The binder covered a largely helical surface of UbiE, a C-methyltransferase of ubiquinone and menaquinone biosynthesis from Pseudomonadota. This surface took in a stretch of helix near the target's N-terminus, rich in aromatic and aliphatic side chains, along with neighbouring loops and a separate helical patch bearing charged residues. All structures and effects described here are predictions from a structural model and have not been verified by experiment.

Target sequence: MTKPPSLDGAYDLKTPQDSIDLYAEWANTYDTDFADDHGYVLHAHVARAYVNAGGYQPVLDMGAGTGLCGQALRDRGLDALDATDISADMLKVAETKGLYQTLFVGDIIAGLDVADGAYAGAVSSGTFTHGHVGPEALDELLRVVRSGGVICISINTEHFAAHGFEAKLAALDPMCREISKVEVPIYEGGSGDHSNDTAFVTLIRKA

Starting binder, 68 residues: METLTEEIEMGDVTLIVTATEDGVRIEMPLKDADLVDIIIPFLSSKGYVNSGVRIEDDRLIAEFERRR

Co-folded model of the target and the binder:
Amino acid sequence: MTKPPSLDGAYDLKTPQDSIDLYAEWANTYDTDFADDHGYVLHAHVARAYVNAGGYQPVLDMGAGTGLCGQALRDRGLDALDATDISADMLKVAETKGLYQTLFVGDIIAGLDVADGAYAGAVSSGTFTHGHVGPEALDELLRVVRSGGVICISINTEHFAAHGFEAKLAALDPMCREISKVEVPIYEGGSGDHSNDTAFVTLIRKA
Amino acid sequence: METLTEEIEMGDVTLIVTATEDGVRIEMPLKDADLVDIIIPFLSSKGYVNSGVRIEDDRLIAEFERRR
């Protein structure tokens, strides 16, 4: 979606028809198979990194949505999972999949009704992104995970850069045995016209 | 305020997309609800923030507001 040289951000999407055209162009590049093969891979990267780091259960899936990350964890042998999401209706969808022991509505910014150290670890895929959860949410994730526990989250790279995540991770470093991140594409595979956005799969091991 | 509604095919799913100057609403069959988790990061990359998701009957409806 590009325009002649006088462009700024608003110029590309000024009318409802512009938004429709943008979405239609993107949607037309998809194959017929959904979620599991539409090129979206971020949940799989998070689940793999969690397990490869030796993350164990019970695990909190924060911002679980329809349960894609929870399914990826179950595919890798973890079955003691809880889900939280701010949207009750997203959790209704996730519940139909039978992935989680407990699903509860929660706002990570307001604080979760969860005891300190209740989980052996936590994952979050797609929640740390524009207009959603900022770096302050990391405090609550650290609170609910046990000492020695693993937190594995994806953070959209533009969101990371724009909202003080680097400074926040540095501030958390004394309370952690490890903080690392790997940049991954959010979409990959398939025939190719998809967003080039990336995310940091960020691994935190609580001290 | 101009409101446009279009049916847009994504794979074998027909989505109902309603756009205004302020945002976009996307409706899909509930059986295809996993698609919403794919749509949210795409629209986020284009300046639309998911402001809500709801179920009405056998449809999932996702609302997006334009980020300024």

In the starting model, the binder's first three strands lay against the target from P16 to Y30. The binder's helix reached target Y23, W26, Y40, T66, L68 and Y187, and its fourth strand met target D89, M90 and K92. Each mutant was made from the baseline, meaning the best design up to that point, and compared with it. All mutations were in the binder.

I38P, in the binder's helix, was predicted to boost binding. The isoleucine had rested against target W26, Y30 and Y40, with a backbone hydrogen bond to target Y187. Proline gave up W26 but kept the rest, and binder P41 came into contact with target I186. Proline is compact and restricts the backbone, so it may have held this part of the helix in a shape that suited the surrounding tyrosines. I38P became part of the baseline.

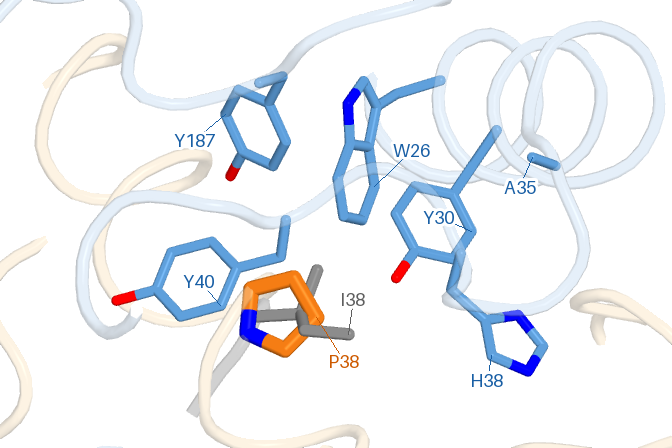
Binder mutation I38P with target W26, Y30, Y40 and Y187; close-ups show the old side chain in gray, the new one in orange and target residues in blue. Here and below, any dashes link polar atoms that lie close in one sampled model; the text counts only contacts that most of the models share.

R67N, in the binder's C-terminal loop, left computed binding about the same. Although R67 had hydrogen-bonded to target H130 in the starting model, in the baseline it only grazed target Y11. Asparagine made no lasting contact, so little was given up, and the mutation was not kept.

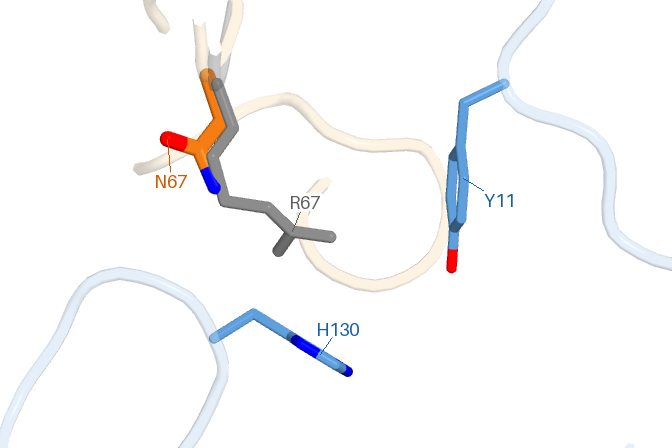
R67N with target Y11 and H130.

P38K/N50Q ranked far worse. Lysine at helix position 38 lost proline's contact with target Y30, lay against target Y40 and L68, and formed a salt bridge with target D37. The backbone bond to Y187 survived, and the binder's own D37 gained a hydrogen bond to the backbone of target T66. Position 50, on the fourth strand, only brushed target H132 with either side chain. A flexible, charged residue in an aromatic site seemed the likelier cause, though the mutations were not tried separately. The new polar contacts did not rescue the pair, and the baseline stood.

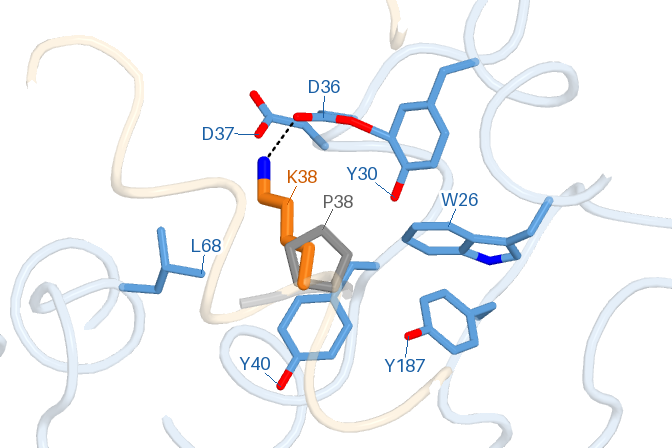
P38K with target Y30, D37, Y40, L68 and Y187.

With V17R/P38V, computed binding went down. On the second strand, V17 had sat against target Y23, whereas arginine reached to target A10 and L13. Valine at position 38 retained Y40 and the Y187 bond but lost Y30. The binder shifted on the target, and although its D37 gained the bond to the T66 backbone, first-strand residues L4, E6 and I8 lost touch with target Q17, I20 and A24, respectively. Either mutation could have unsettled the fit, since each removed a nonpolar contact with a tyrosine. Neither was carried forward.

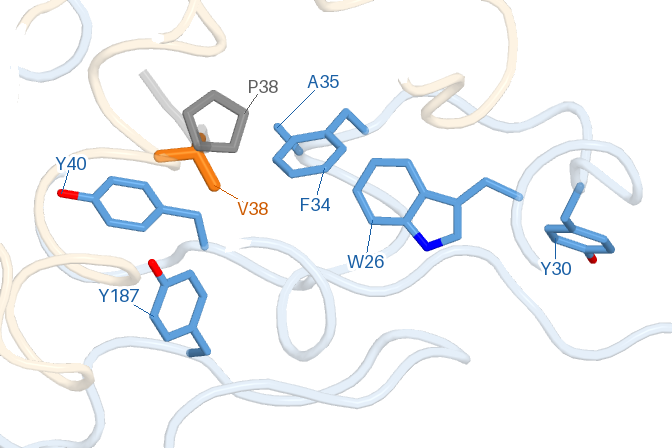
P38V with target W26, Y30, Y40 and Y187.

E21D made no appreciable difference to the ranking. This loop glutamate had leaned on target P16, while the shorter aspartate only skimmed K14 and P16. Elsewhere, binder F42 picked up target L7. The loop contact appeared to be of little consequence, and E21 stayed.

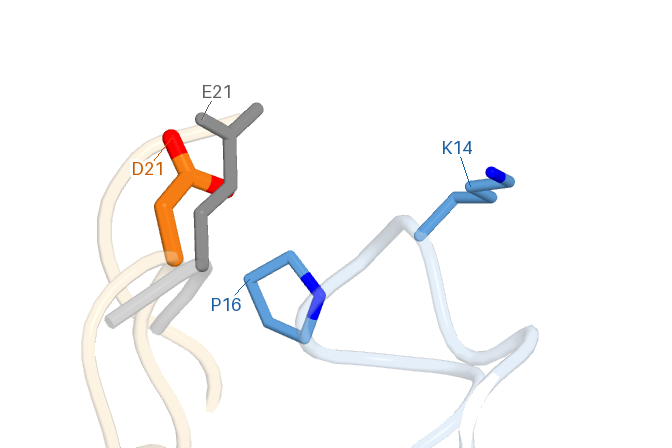
E21D with target K14 and P16.

G47D also ranked level with the baseline. Neither glycine nor aspartate held a steady contact with the target from this loop after the binder's helix. The added negative charge was tolerated but found no partner, and it was not adopted.

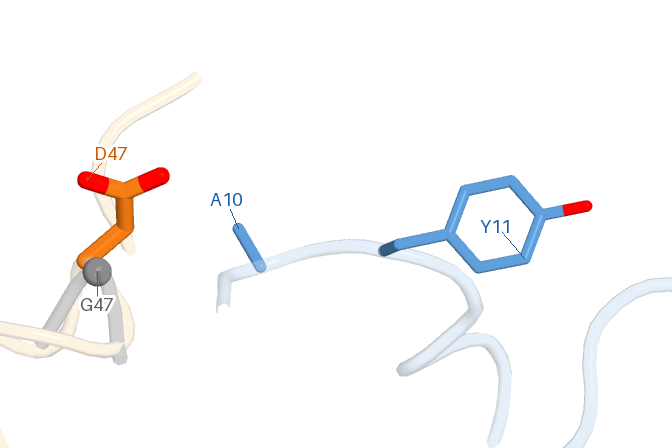
G47D with target A10 and Y11.

For L4F/L15F, predicted binding was essentially unchanged. On the first strand, L4 had touched target P16, Q17 and I20, and phenylalanine kept only P16. On the second strand, position 15 lay against target Y23 as either leucine or phenylalanine. The larger rings thus reached no new target residues, and both leucines remained in the baseline.

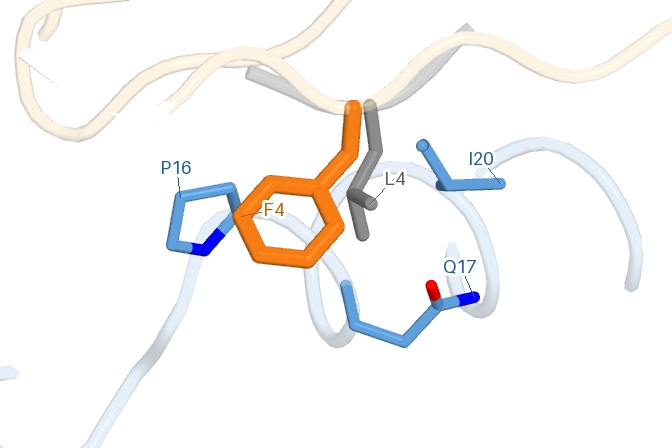
L4F with target P16, Q17 and I20.

R67H had no clear effect on computed binding. Histidine lost the arginine's faint contact with target Y11 and formed no stable one of its own. Together with R67N, this suggested that the end of the chain contributed little, and arginine was retained.

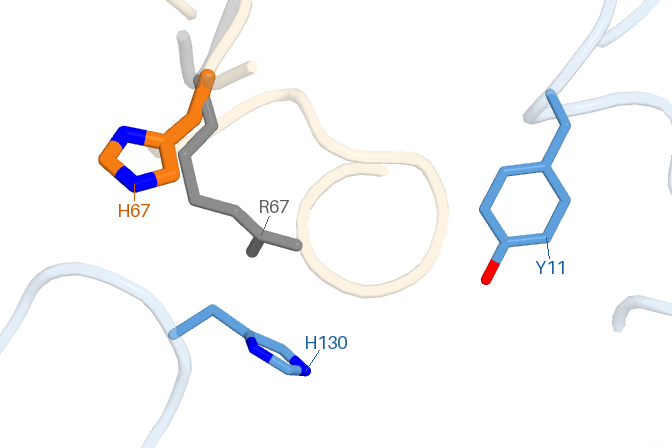
R67H with target Y11 and H130.

M10Y/V13K was predicted to diminish binding sharply. Tyrosine on the first strand met the same target residues as methionine had, W26, A27 and Y30. Position 13, on the second strand, had no steady target contact before or after. The visible loss lay elsewhere, as binder P38 parted from target Y30. A rigid ring may have fitted less well than flexible methionine, or lysine may have disturbed the binder's own sheet, but the contacts did not account for so large a drop. The pair was discarded.

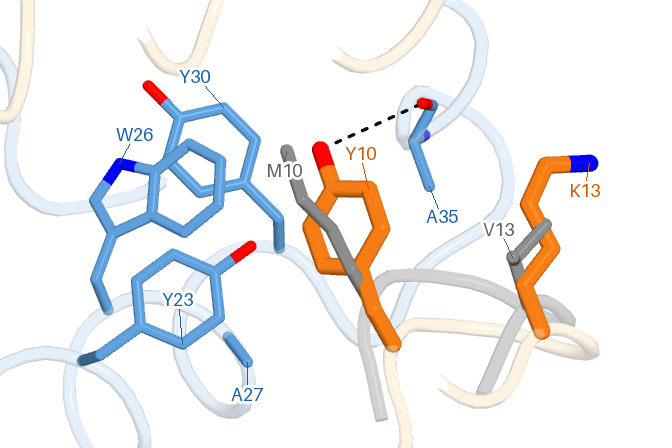
M10Y and V13K with target W26, A27 and Y30.

K46G ranked about the same as the baseline. The lysine, at the end of the binder's helix, had lain against target L22, and glycine made only glancing contact with target L7, A10 and Y11. That a whole side chain could go so cheaply suggested that the L22 contact was peripheral. The baseline kept K46.

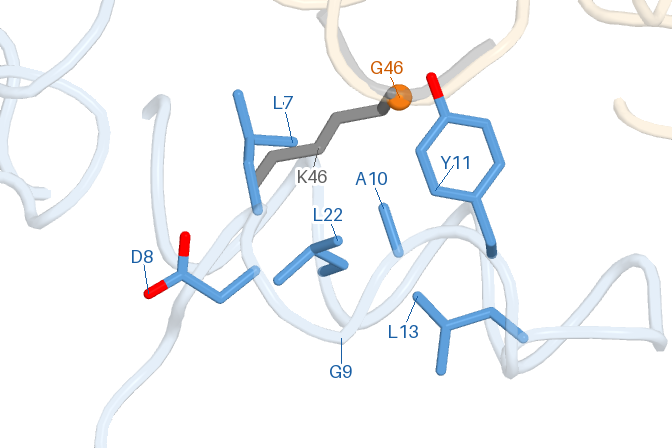
K46G with target L7, A10, Y11 and L22.

Computed binding held steady with I8L. Both isomers nestled against target Y23 and A24 from the first strand, and binder P38 added a contact with target F34. The site seemed to accept either branching pattern in an aliphatic side chain of this size. I8 was left in place.

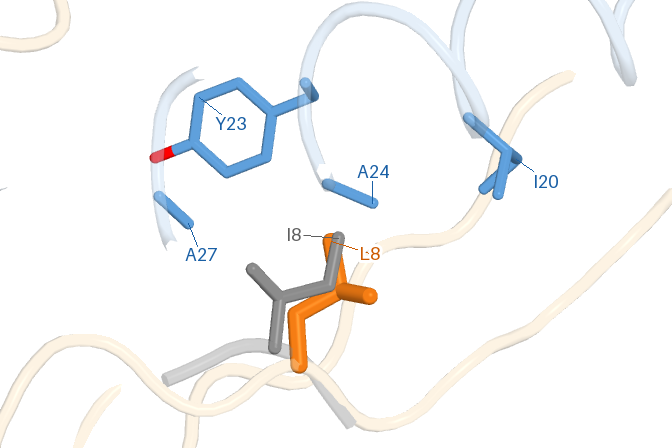
I8L with target Y23 and A24.

F42I, in the binder's helix, ranked worse. Phenylalanine had touched target L22, Y23, W26 and H194, while its backbone hydrogen-bonded to target Y187. Isoleucine kept W26 and H194 and reached L7, but lost L22, Y23 and the Y187 bond. The effect spread: binder L15, P38 and K46 came away from target Y23, Y30 and L22, respectively. New contacts from binder L35 to target H38, L43 to Y23 and K46 to the backbone of Y11 did not make up for this. The broad ring probably filled this aromatic site in a way that a smaller, branched side chain could not, and F42 was kept.

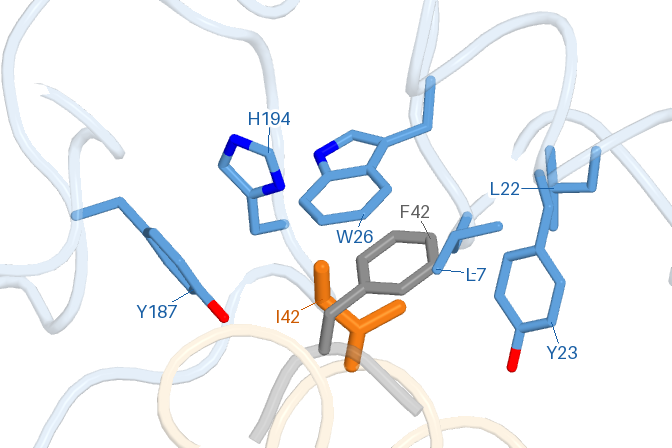
F42I with target L22, Y23, W26, Y187 and H194.

L4V/D37E was predicted to boost binding substantially. Valine on the first strand kept target P16 and I20 and let go of Q17. In the helix, D37 had lain against target Y40, T66 and L68 and hydrogen-bonded to T66. Glutamate preserved all of this and added a bond to the T66 backbone, while binder K46 gained contact and a hydrogen bond with target H194. The extra methylene may have let the carboxylate sit more comfortably against the target loop. However, aspartate had made the same backbone bond in mutants that ranked worse, and neither mutation was tried alone, so the credit belonged to the pair. Both joined I38P in the baseline.

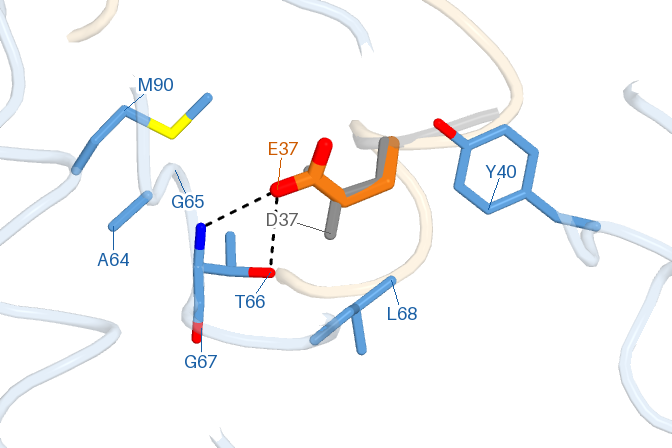
D37E with target Y40, T66 and L68.

T20A/R54H left the ranking much as it was. Position 20, on the second strand, was barely within reach of target P16 before and after, as was position 54, on the fourth strand, of target D89. Binder F42 and K46 both lost target H194, including the lysine's hydrogen bond, which suggested that these contacts were not essential. The mutations were not retained.

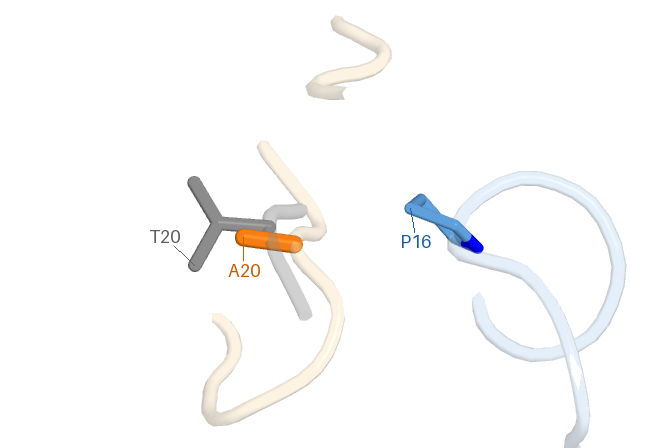
T20A with target P16.

D34G sent computed binding steeply down. Near the start of the binder's helix, the aspartate had hydrogen-bonded to target T66, rested on L68 and formed a salt bridge with K97. Glycine kept only a slight touch on T66, and binder K46 again lost target H194. The carboxylate probably anchored this end of the helix, and glycine's flexibility may have added to the cost. D34 remained.

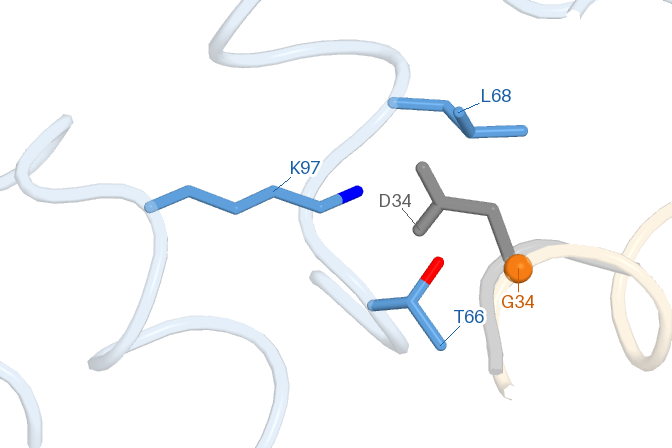
D34G with target T66, L68 and K97.

The best design overall was L4V/D37E/I38P, which ranked far better than the starting binder and had a confidently predicted interface.

Final sequence: METVTEEIEMGDVTLIVTATEDGVRIEMPLKDADLVEPIIPFLSSKGYVNSGVRIEDDRLIAEFERRR

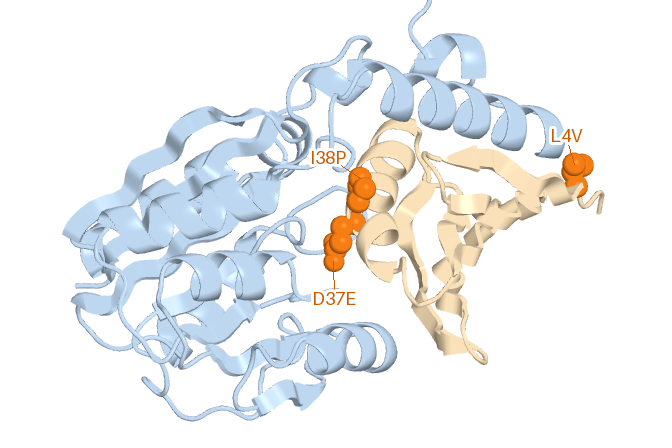
The whole final complex, with the target in pale blue, the binder in pale orange and the side chains that differ from the start as orange spheres.

Overall, the predictions favored a binder helix that offered acidic side chains to one part of the target and nonpolar ones to another. Aspartate at binder position 34 served target T66 and K97, and glutamate at 37, introduced together with valine at 4, served the T66 loop. Proline was the preferred residue at 38, against target Y30 and Y40, and phenylalanine at 42, against target Y23 and W26, with both backbones bonding to Y187. On the strands, the best design covered the target from P16 to Y30 with aliphatic side chains at 4, 8, 15 and 17 and methionine at 10. Changes at binder positions 20, 21, 46, 47, 54 and 67 made little predicted difference. The models argued against removing the D34 side chain or the F42 ring, and against the combinations P38K/N50Q, V17R/P38V and M10Y/V13K. Every mutant in which position 38 lost target Y30 ranked worse, even when new hydrogen bonds or a salt bridge appeared.